# Shaping a nanobody against a 2'-5' RNA ligase

The target is the 2'-5' RNA ligase from Candidatus Shapirobacteria: MKNLGYVEAKIDEFSIKTFHRLILKICHKNDFYKSDVIDYINGDVTNKLHLTLFYGCNVTGVKLKQLKNYVRNIKLSKLNLGRLFLIPGYKNLYQVLCVEVIDGNNELKNISDDISNFGYDQSVVHDKFTPHLTLAYVNSNYKVPSDIQSPKSVKVKAINYFCE

The starting nanobody, numbered sequentially rather than by an antibody scheme, is: QVQLQESGGGLVQSGGSLRLSCAASRNIKEFLELGWYRQAPGNQRELVASILSNDKKDYVDSVKGRFTISRDIAENTVYLQMNSLNPEDTAVYYCKGVIVRGVFMRIYWGKGTQVTVSS

Here is the predicted structure of the unmutated complex.
Amino acid sequence: MKNLGYVEAKIDEFSIKTFHRLILKICHKNDFYKSDVIDYINGDVTNKLHLTLFYGCNVTGVKLKQLKNYVRNIKLSKLNLGRLFLIPGYKNLYQVLCVEVIDGNNELKNISDDISNFGYDQSVVHDKFTPHLTLAYVNSNYKVPSDIQSPKSVKVKAINYFCE
Amino acid sequence: QVQLQESGGGLVQSGGSLRLSCAASRNIKEFLELGWYRQAPGNQRELVASILSNDKKDYVDSVKGRFTISRDIAENTVYLQMNSLNPEDTAVYYCKGVIVRGVFMRIYWGKGTQVTVSS
Repeated sequence: MKNLGYVEAKIDEFSIKTFHRLILKICHKNDFYKSDVIDYINGDVTNKLHLTLFYGCNVTGVKLKQLKNYVRNIKLSKLNLGRLFLIPGYKNLYQVLCVEVIDGNNELKNISDDISNFGYDQSVVHDKFTPHLTLAYVNSNYKVPSDIQSPKSVKVKAINYFCE
Repeated sequence: QVQLQESGGGLVQSGGSLRLSCAASRNIKEFLELGWYRQAPGNQRELVASILSNDKKDYVDSVKGRFTISRDIAENTVYLQMNSLNPEDTAVYYCKGVIVRGVFMRIYWGKGTQVTVSS
């Protein structure tokens, strides 16, 4: 495999539309960051709203079949959301505008750890598990407005393994 | 797997020139940053030159005006043109690549190429 695998929880269409409207309210068109060369770094990404459970799977053969079976049996239907926040992009070229996914009982962390145990690529830089939904790529000077109301929960539509 | 392979090192007289190449196994447009680092015996690995996807370049002060980083997208290759070499440039030179996906980051290093500058 040339590309790494990942597991995502796809978010319901109603919530996608709600977050799209939110992004249009809190971002002007000149707040968005769009890479000239990296096409997925492209401003408003609410149309692809998802939770990444794990990025960097390097799994083939029997272990891949076992991983796909594990993923099929994940039971997540609702995600509770926290505040909007910003994750710095590489060398401050941009920021990632996110909403926090609350994981007070470590359910998501445990799922992420289970997925990683099937095998992962060592080149992926692993930081503290920080579950989130990515809303947009924004300029490095963007600041989240105060007093923003956002959805408190979303429904999970599907959970899938992908190899990108 | 992403692979980076350096070439073009060797022995050169002081005042001479060398051109280092770093061939990537992926389209180099996928890298948010490509660059050259070097490590001399007894020293830490240090940045020599880097190029970001927006074409912004950075150089360590000791090589400014002598070294030029460039890339050739068609050849999937990053170059370091090294002119006016002096013995203090002697080191193993490493290619570095950074790929990002959303908030996730992947870092790749080549195996290095030796540059030796004799006085």

Every structure and binding effect described here is computed, not measured.

## CDR3 near target Tyr40 and Tyr55

The first candidate carries Arg101His in CDR3, and predicted affinity is about the same. Arg101 hydrogen-bonds to target Tyr40 and lies against both Tyr40 and Tyr55. The shorter histidine keeps only Tyr55, and binder Tyr108 loses its hydrogen bond to target Ser123. These bonds seem dispensable. The starting design remains the parent, the best design so far and the one on which the next candidate is built.

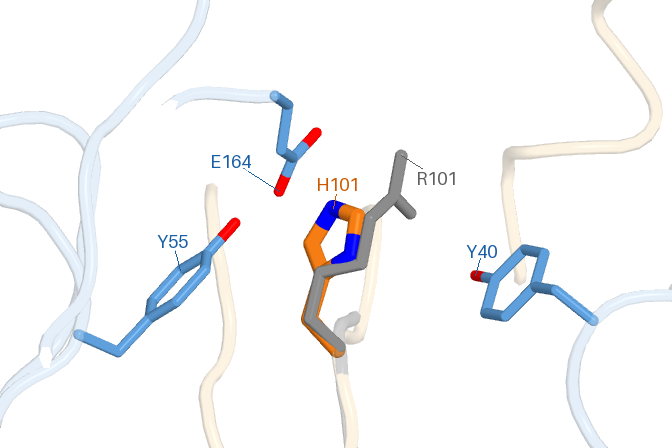
Arg101His is shown with target Tyr40, Tyr55 and Glu164, with the old side chain in gray, the new one in orange and target residues in blue. Each close-up shows one of several predicted models, with close polar atoms joined by dashes; the text follows the consensus of the predictions, so the two can differ.

Arg101Tyr also leaves predicted binding essentially unchanged, and the parent stays. The tyrosine ring rests against target Tyr55 and gives up Tyr40, which now hydrogen-bonds to the backbone of binder Glu30. Binder Tyr108 lets go of target Ser123. A ring can apparently cover Tyr55 as well as arginine does.

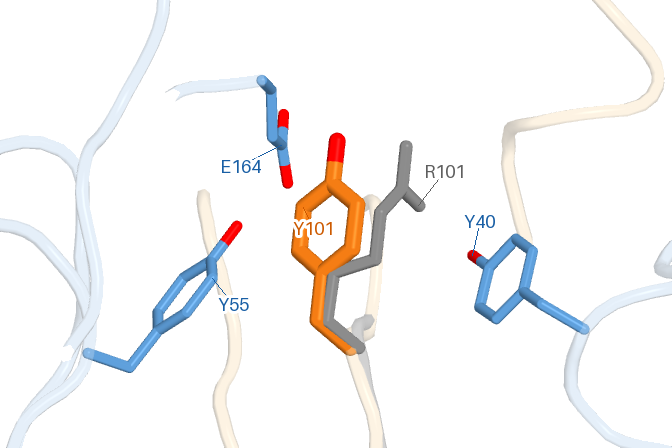
Arg101Tyr is shown beside target Tyr40, Tyr55 and Glu164.

Arg101Tyr/Gly102Ser/Val103Ile makes no appreciable difference to predicted affinity and is not kept. Tyr101 trades target Tyr40 for a hydrogen bond to Glu8. Where Gly102 only grazes the target, Ser102 hydrogen-bonds to Thr134 and, through its backbone, to Tyr137. Ile103 meets target Ile87, Val96 and His132, just as valine does. New hydrogen bonds need not bring a gain, since polar groups must shed water to form them.

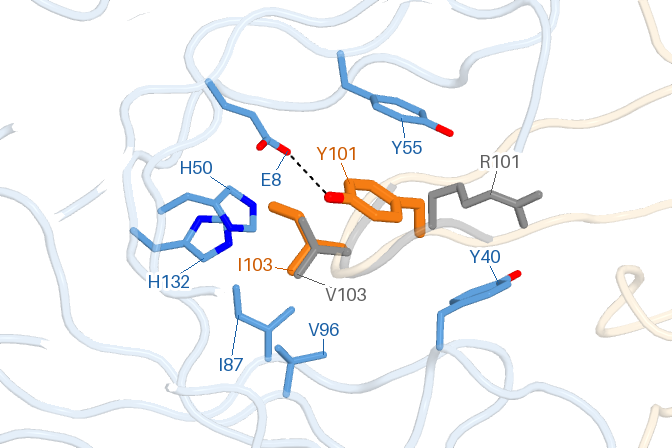
Arg101Tyr and Val103Ile appear among target Glu8, Tyr40, Tyr55, Ile87, Val96 and His132.

## CDR1 and the surface around target Tyr90

Glu33Gln/Val98Leu is predicted to diminish binding greatly. In the parent, Glu33 of CDR1 forms a hydrogen bond to target Tyr90 and a salt bridge to Lys91, while Val98 of CDR3 leans on Tyr90. The candidate has no reliable modelled placement, so its contacts cannot be read. Glutamine lacks the charge for the bridge, and leucine may crowd the tyrosine; either could be responsible. Both are dropped.

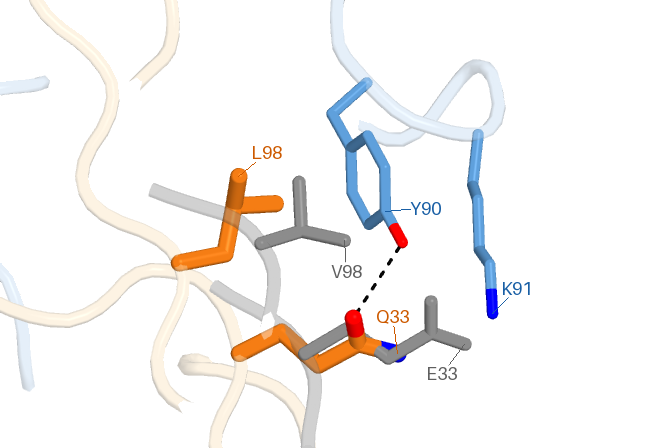
Glu33Gln/Val98Leu is drawn with target Tyr90 and Lys91.

With Lys29Ser/Glu33Asp/Arg106His, predicted affinity holds level and the parent is retained. Ser29 in CDR1 largely loses lysine's contact with target Val37. Asp33, though shorter than glutamate, preserves the bonds to target Tyr90 and Lys91. In CDR3, His106 stays against target Leu4, Tyr55 and Val124, losing Ser123 but adding a hydrogen bond to Tyr55. Either acidic residue appears to serve at position 33.

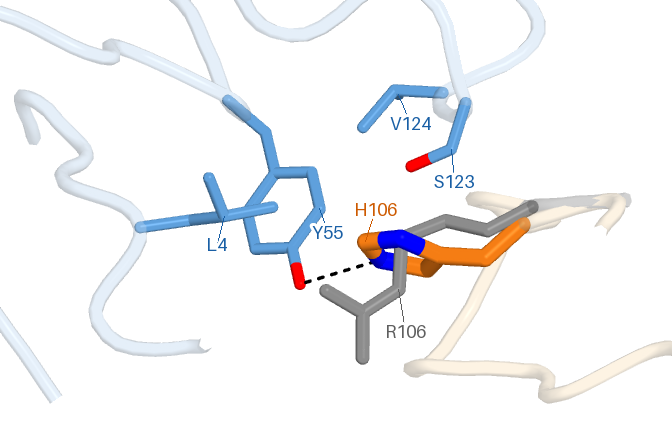
Arg106His is shown with target Leu4, Tyr55, Ser123 and Val124.

Leu32Pro/Asn54Gly has lower predicted affinity and is set aside. Leu32 in CDR1 touches target Ile38, Tyr90 and Leu93, whereas proline misses Leu93. Binder Leu52 loses Leu93 too, and Glu33 fits less closely against target Lys91. In CDR2, Gly54 gains a backbone hydrogen bond to target Asp36. Uncovering the hydrophobic Leu93 may outweigh that gain, although the mutations are not tested separately.

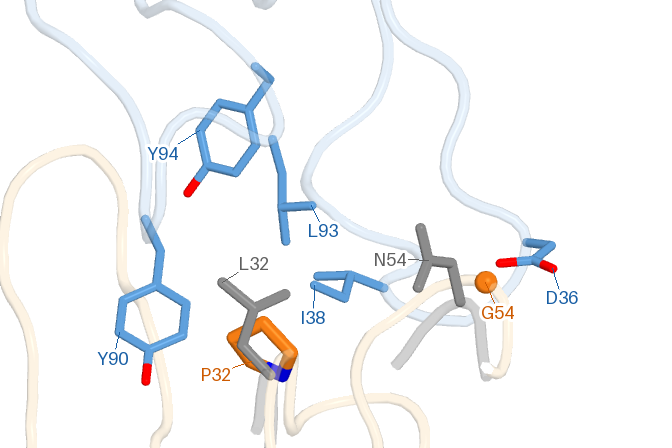
Leu32Pro/Asn54Gly appears with target Asp36, Ile38, Tyr90, Leu93 and Tyr94.

Leu32Ile is predicted to boost binding, and this candidate becomes the parent. Isoleucine keeps target Tyr90 and Leu93 but releases Ile38, which binder Ser53 picks up. Binder Leu52 now reaches Tyr90, and the Glu30 backbone bonds to target Tyr40. Meanwhile binder Ile107 and Tyr108 lose their hydrogen bonds to target Ser123, and Ile107 leaves Val125. The contact changes are mixed, but branching nearer the backbone plausibly helps neighbouring residues settle while Leu93 stays covered.

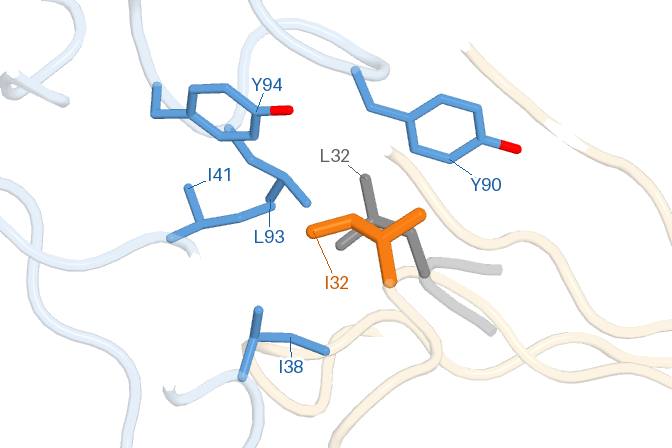
Leu32Ile is drawn among target Ile38, Ile41, Tyr90, Leu93 and Tyr94.

## The flanks of CDR3

Met105Phe has little effect on predicted binding and is not carried forward. Like methionine, phenylalanine contacts target Tyr90 and Val125 and makes a backbone-to-backbone hydrogen bond with Val125. The ring finds no new partner, and binder Leu52 slips off Tyr90.

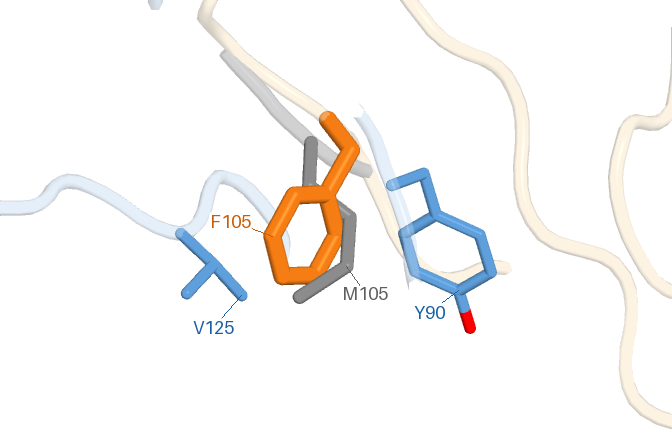
Met105Phe is shown beside target Tyr90 and Val125.

For Ile99Leu, predicted affinity roughly matches that of the parent, which stays. Ile99 only brushes target Tyr40, and leucine makes no lasting contact. Elsewhere, gains and losses seem to cancel: binder Ile32 regains target Ile38 and Ile107 regains Ser123 and Val125, while binder Glu30, Leu52 and Asn54 lose Tyr40, Tyr90 and Leu93, respectively.

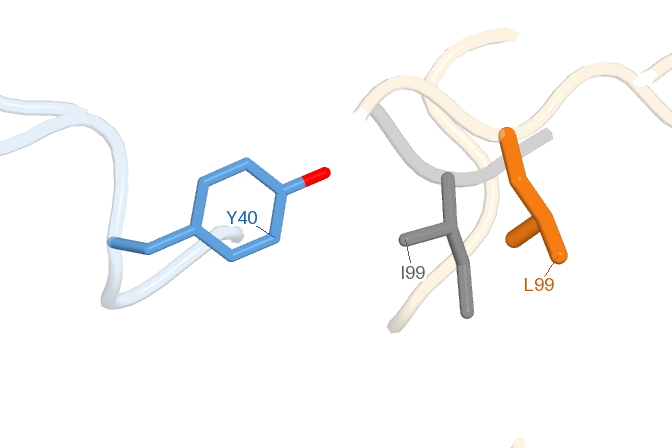
Ile99Leu is shown with target Tyr40.

## CDR2 and target residues 33 to 38

Asn54Leu/Arg101His gives higher predicted affinity, and both mutations pass into the parent. Position 54 moves from target Leu93 to Ser35 and Asp36, with a backbone hydrogen bond to Asp36. His101 lies against target Tyr40 and Tyr55, without arginine's hydrogen bond to Tyr40 or its salt bridge to Glu164. Binder Lys29 shifts from target Val37 to pair backbones with Ile38, and Ile32 takes over Val37. Arg101His alone is neutral on the starting design, which points toward Leu54, but the different parent leaves this an inference.

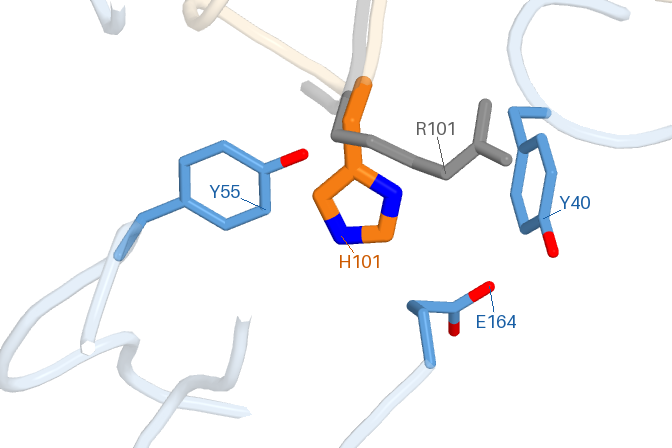
Arg101His appears beside target Tyr40, Tyr55 and Glu164.

Ser53Asn leaves predicted affinity where it is and is not adopted. Ser53 hydrogen-bonds to target Tyr33. Asparagine keeps that bond and adds others to target Ser35 and the backbone of Lys34 and Asp36. The richer network may simply replace bonds that these groups otherwise make with water.

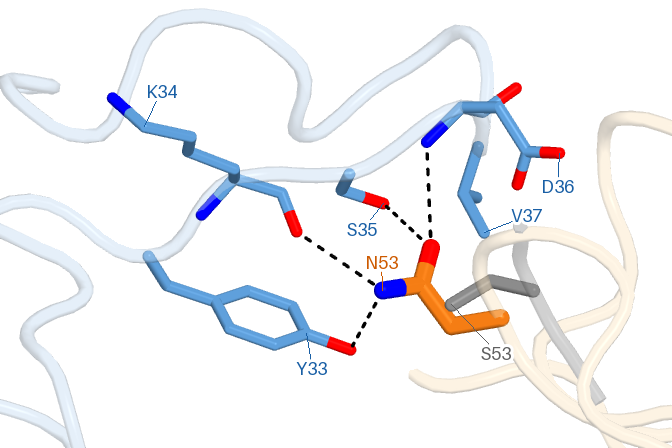
Ser53Asn is drawn along target Tyr33, Lys34, Ser35, Asp36 and Val37.

## Around target Tyr90, Lys91 and Leu4

Glu33Phe/Val98Trp lowers predicted affinity sharply and is discarded. No convincing bound arrangement emerges. Phenylalanine can reproduce neither the hydrogen bond from Glu33 to target Tyr90 nor its salt bridge to Lys91, and tryptophan is far bulkier than the valine beside Tyr90. Lost charge, crowding or both could explain the result.

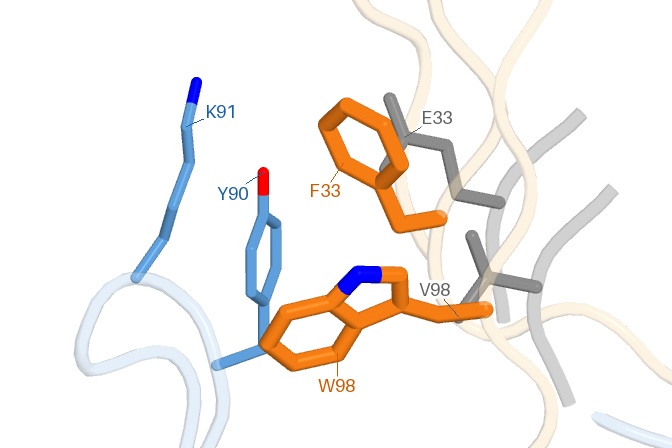
Glu33Phe/Val98Trp is shown with target Tyr90 and Lys91.

Lys96Arg, at the base of CDR3, is predicted to bind about as well as the parent. Lysine scarcely reaches target Tyr90, whereas the longer arginine hydrogen-bonds to it. That tyrosine already bonds to binder Glu33, so another partner may add little. Lysine stays.

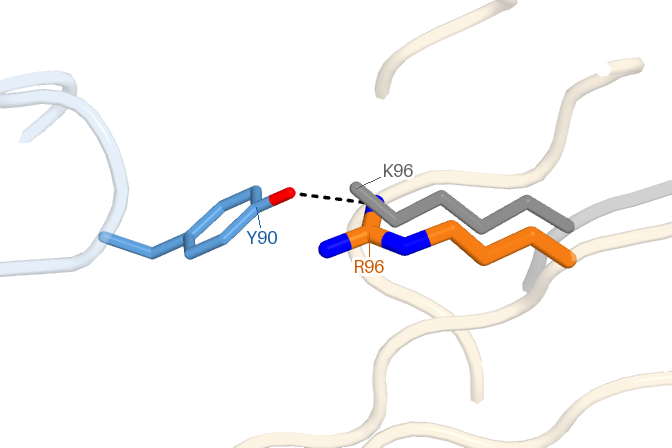
Lys96Arg is shown next to target Tyr90.

Phe31Ile/Arg106Phe is predicted to diminish binding and is not kept. Either residue at position 31 of CDR1 only skims target Val37, and Phe106 retains arginine's contacts with target Leu4 and Val124. Binder Leu54 loses target Ser35, while Leu52 gains Tyr90. These small shifts do not explain the decline.

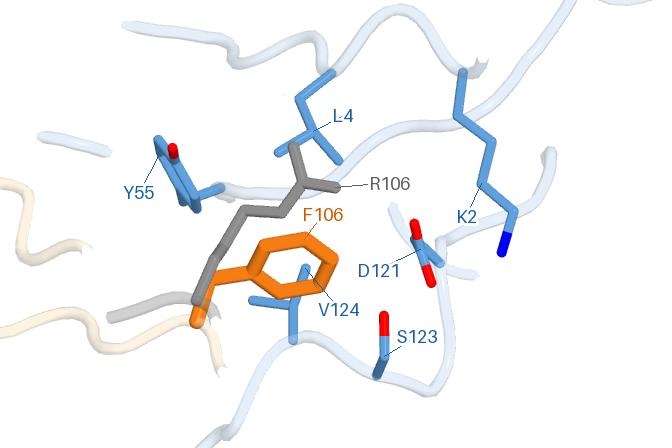
Arg106Phe appears among target Lys2, Leu4, Tyr55, Asp121, Ser123 and Val124.

With Glu33Lys/Leu54Tyr, predicted affinity is far lower, and the parent stands. The complex cannot be modelled with confidence. Lysine puts a positive charge where Glu33 pairs with target Lys91, so repulsion is a likely cause. Tyrosine might also disturb the fit of position 54 against target Ser35 and Asp36.

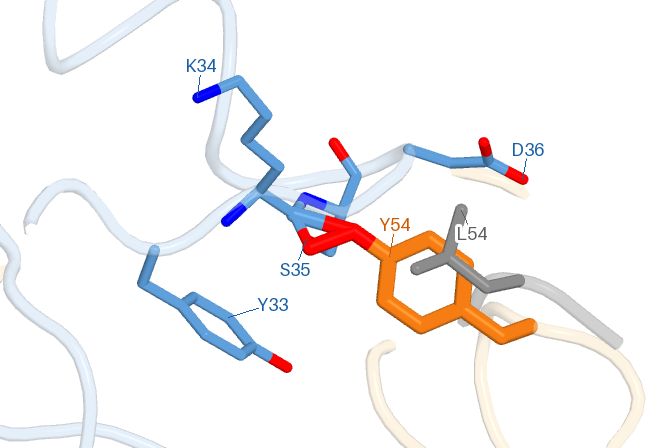
Leu54Tyr is drawn with target Tyr33, Lys34, Ser35 and Asp36.

## The CDR3 tip and the edge of CDR1

Lys29Ser/Glu33Asp/Gly102Asp is predicted to boost binding and becomes the parent. Ser29 keeps the backbone pairing with target Ile38, and Asp33 keeps the bonds to Tyr90 and Lys91. The visible change is at position 102, where glycine's backbone bond to target Tyr137 gives way to hydrogen bonds from aspartate to His132 and Thr134. A carboxylate suits these donors, making Asp102 a plausible source of the gain, though no candidate isolates it.

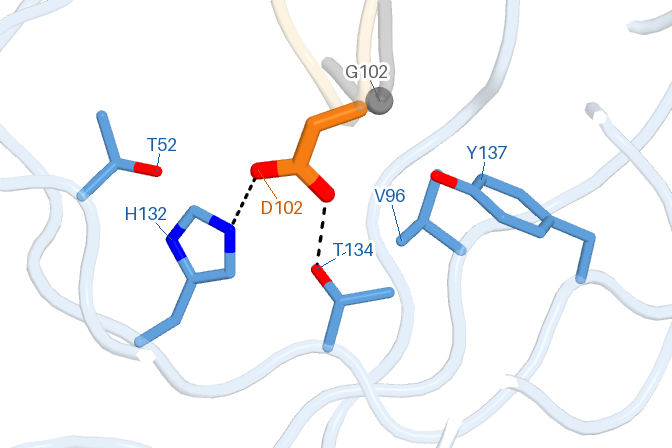
Gly102Asp is shown among target Thr52, Val96, His132, Thr134 and Tyr137.

Ser29Asn brings no real change in predicted affinity, so serine remains. Both residues sit against target Ile38 and pair with its backbone, as lysine does before them. A main-chain interaction probably explains this tolerance.

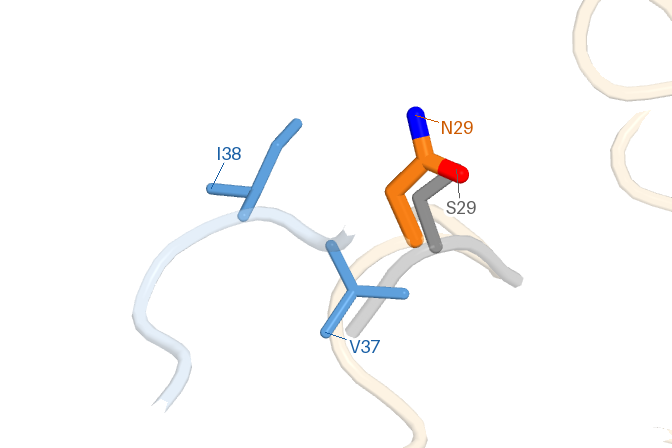
Ser29Asn is shown beside target Val37 and Ile38.

## The interface as a whole

The best design carries Lys29Ser/Leu32Ile/Glu33Asp/Asn54Leu/Arg101His/Gly102Asp. Its predicted affinity is far higher than that of the starting nanobody, and its interface is modelled with confidence.

Its sequence is: QVQLQESGGGLVQSGGSLRLSCAASRNISEFIDLGWYRQAPGNQRELVASILSLDKKDYVDSVKGRFTISRDIAENTVYLQMNSLNPEDTAVYYCKGVIVHDVFMRIYWGKGTQVTVSS

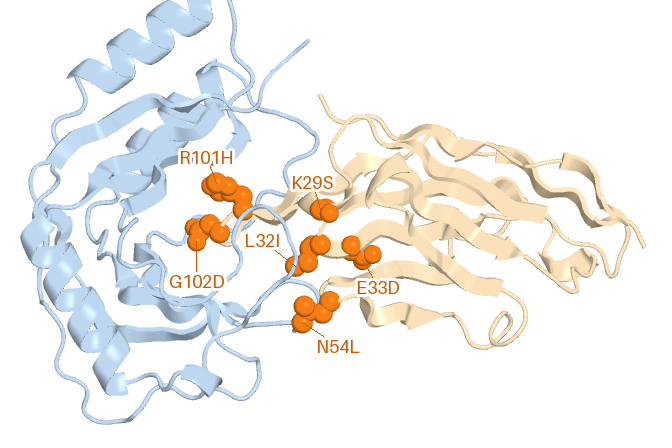
The whole final complex is shown with the target in pale blue, the binder in pale orange and the side chains that differ from the start as orange spheres.

The predictions favor an acidic residue at binder position 33, facing target Tyr90 and Lys91. Around it they favor aliphatic side chains: isoleucine over leucine at 32, with Leu52 helping to cover target Leu93 and Val98 beside Tyr90. Leu54, introduced together with His101, suits the stretch at target Ser35 and Asp36.

In CDR3, the favored design offers Asp102 to target His132 and Thr134, followed by hydrophobic residues: Val103 against target Ile87 and Val96, Phe104 against Thr52 and Tyr55, and Met105 against Tyr90 and Val125. Binder positions 29, 105 and 107 also pair with the target's backbone. Positions 29 and 101 accept several side chains, and extra hydrogen bonds from 53 or 96 bring no predicted gain.

Above all, the predictions argue against removing the acid at 33: every candidate that does so fares far worse, although each also enlarges position 98 or 54. They also disfavor Pro32 paired with Gly54, and Ile31 paired with Phe106.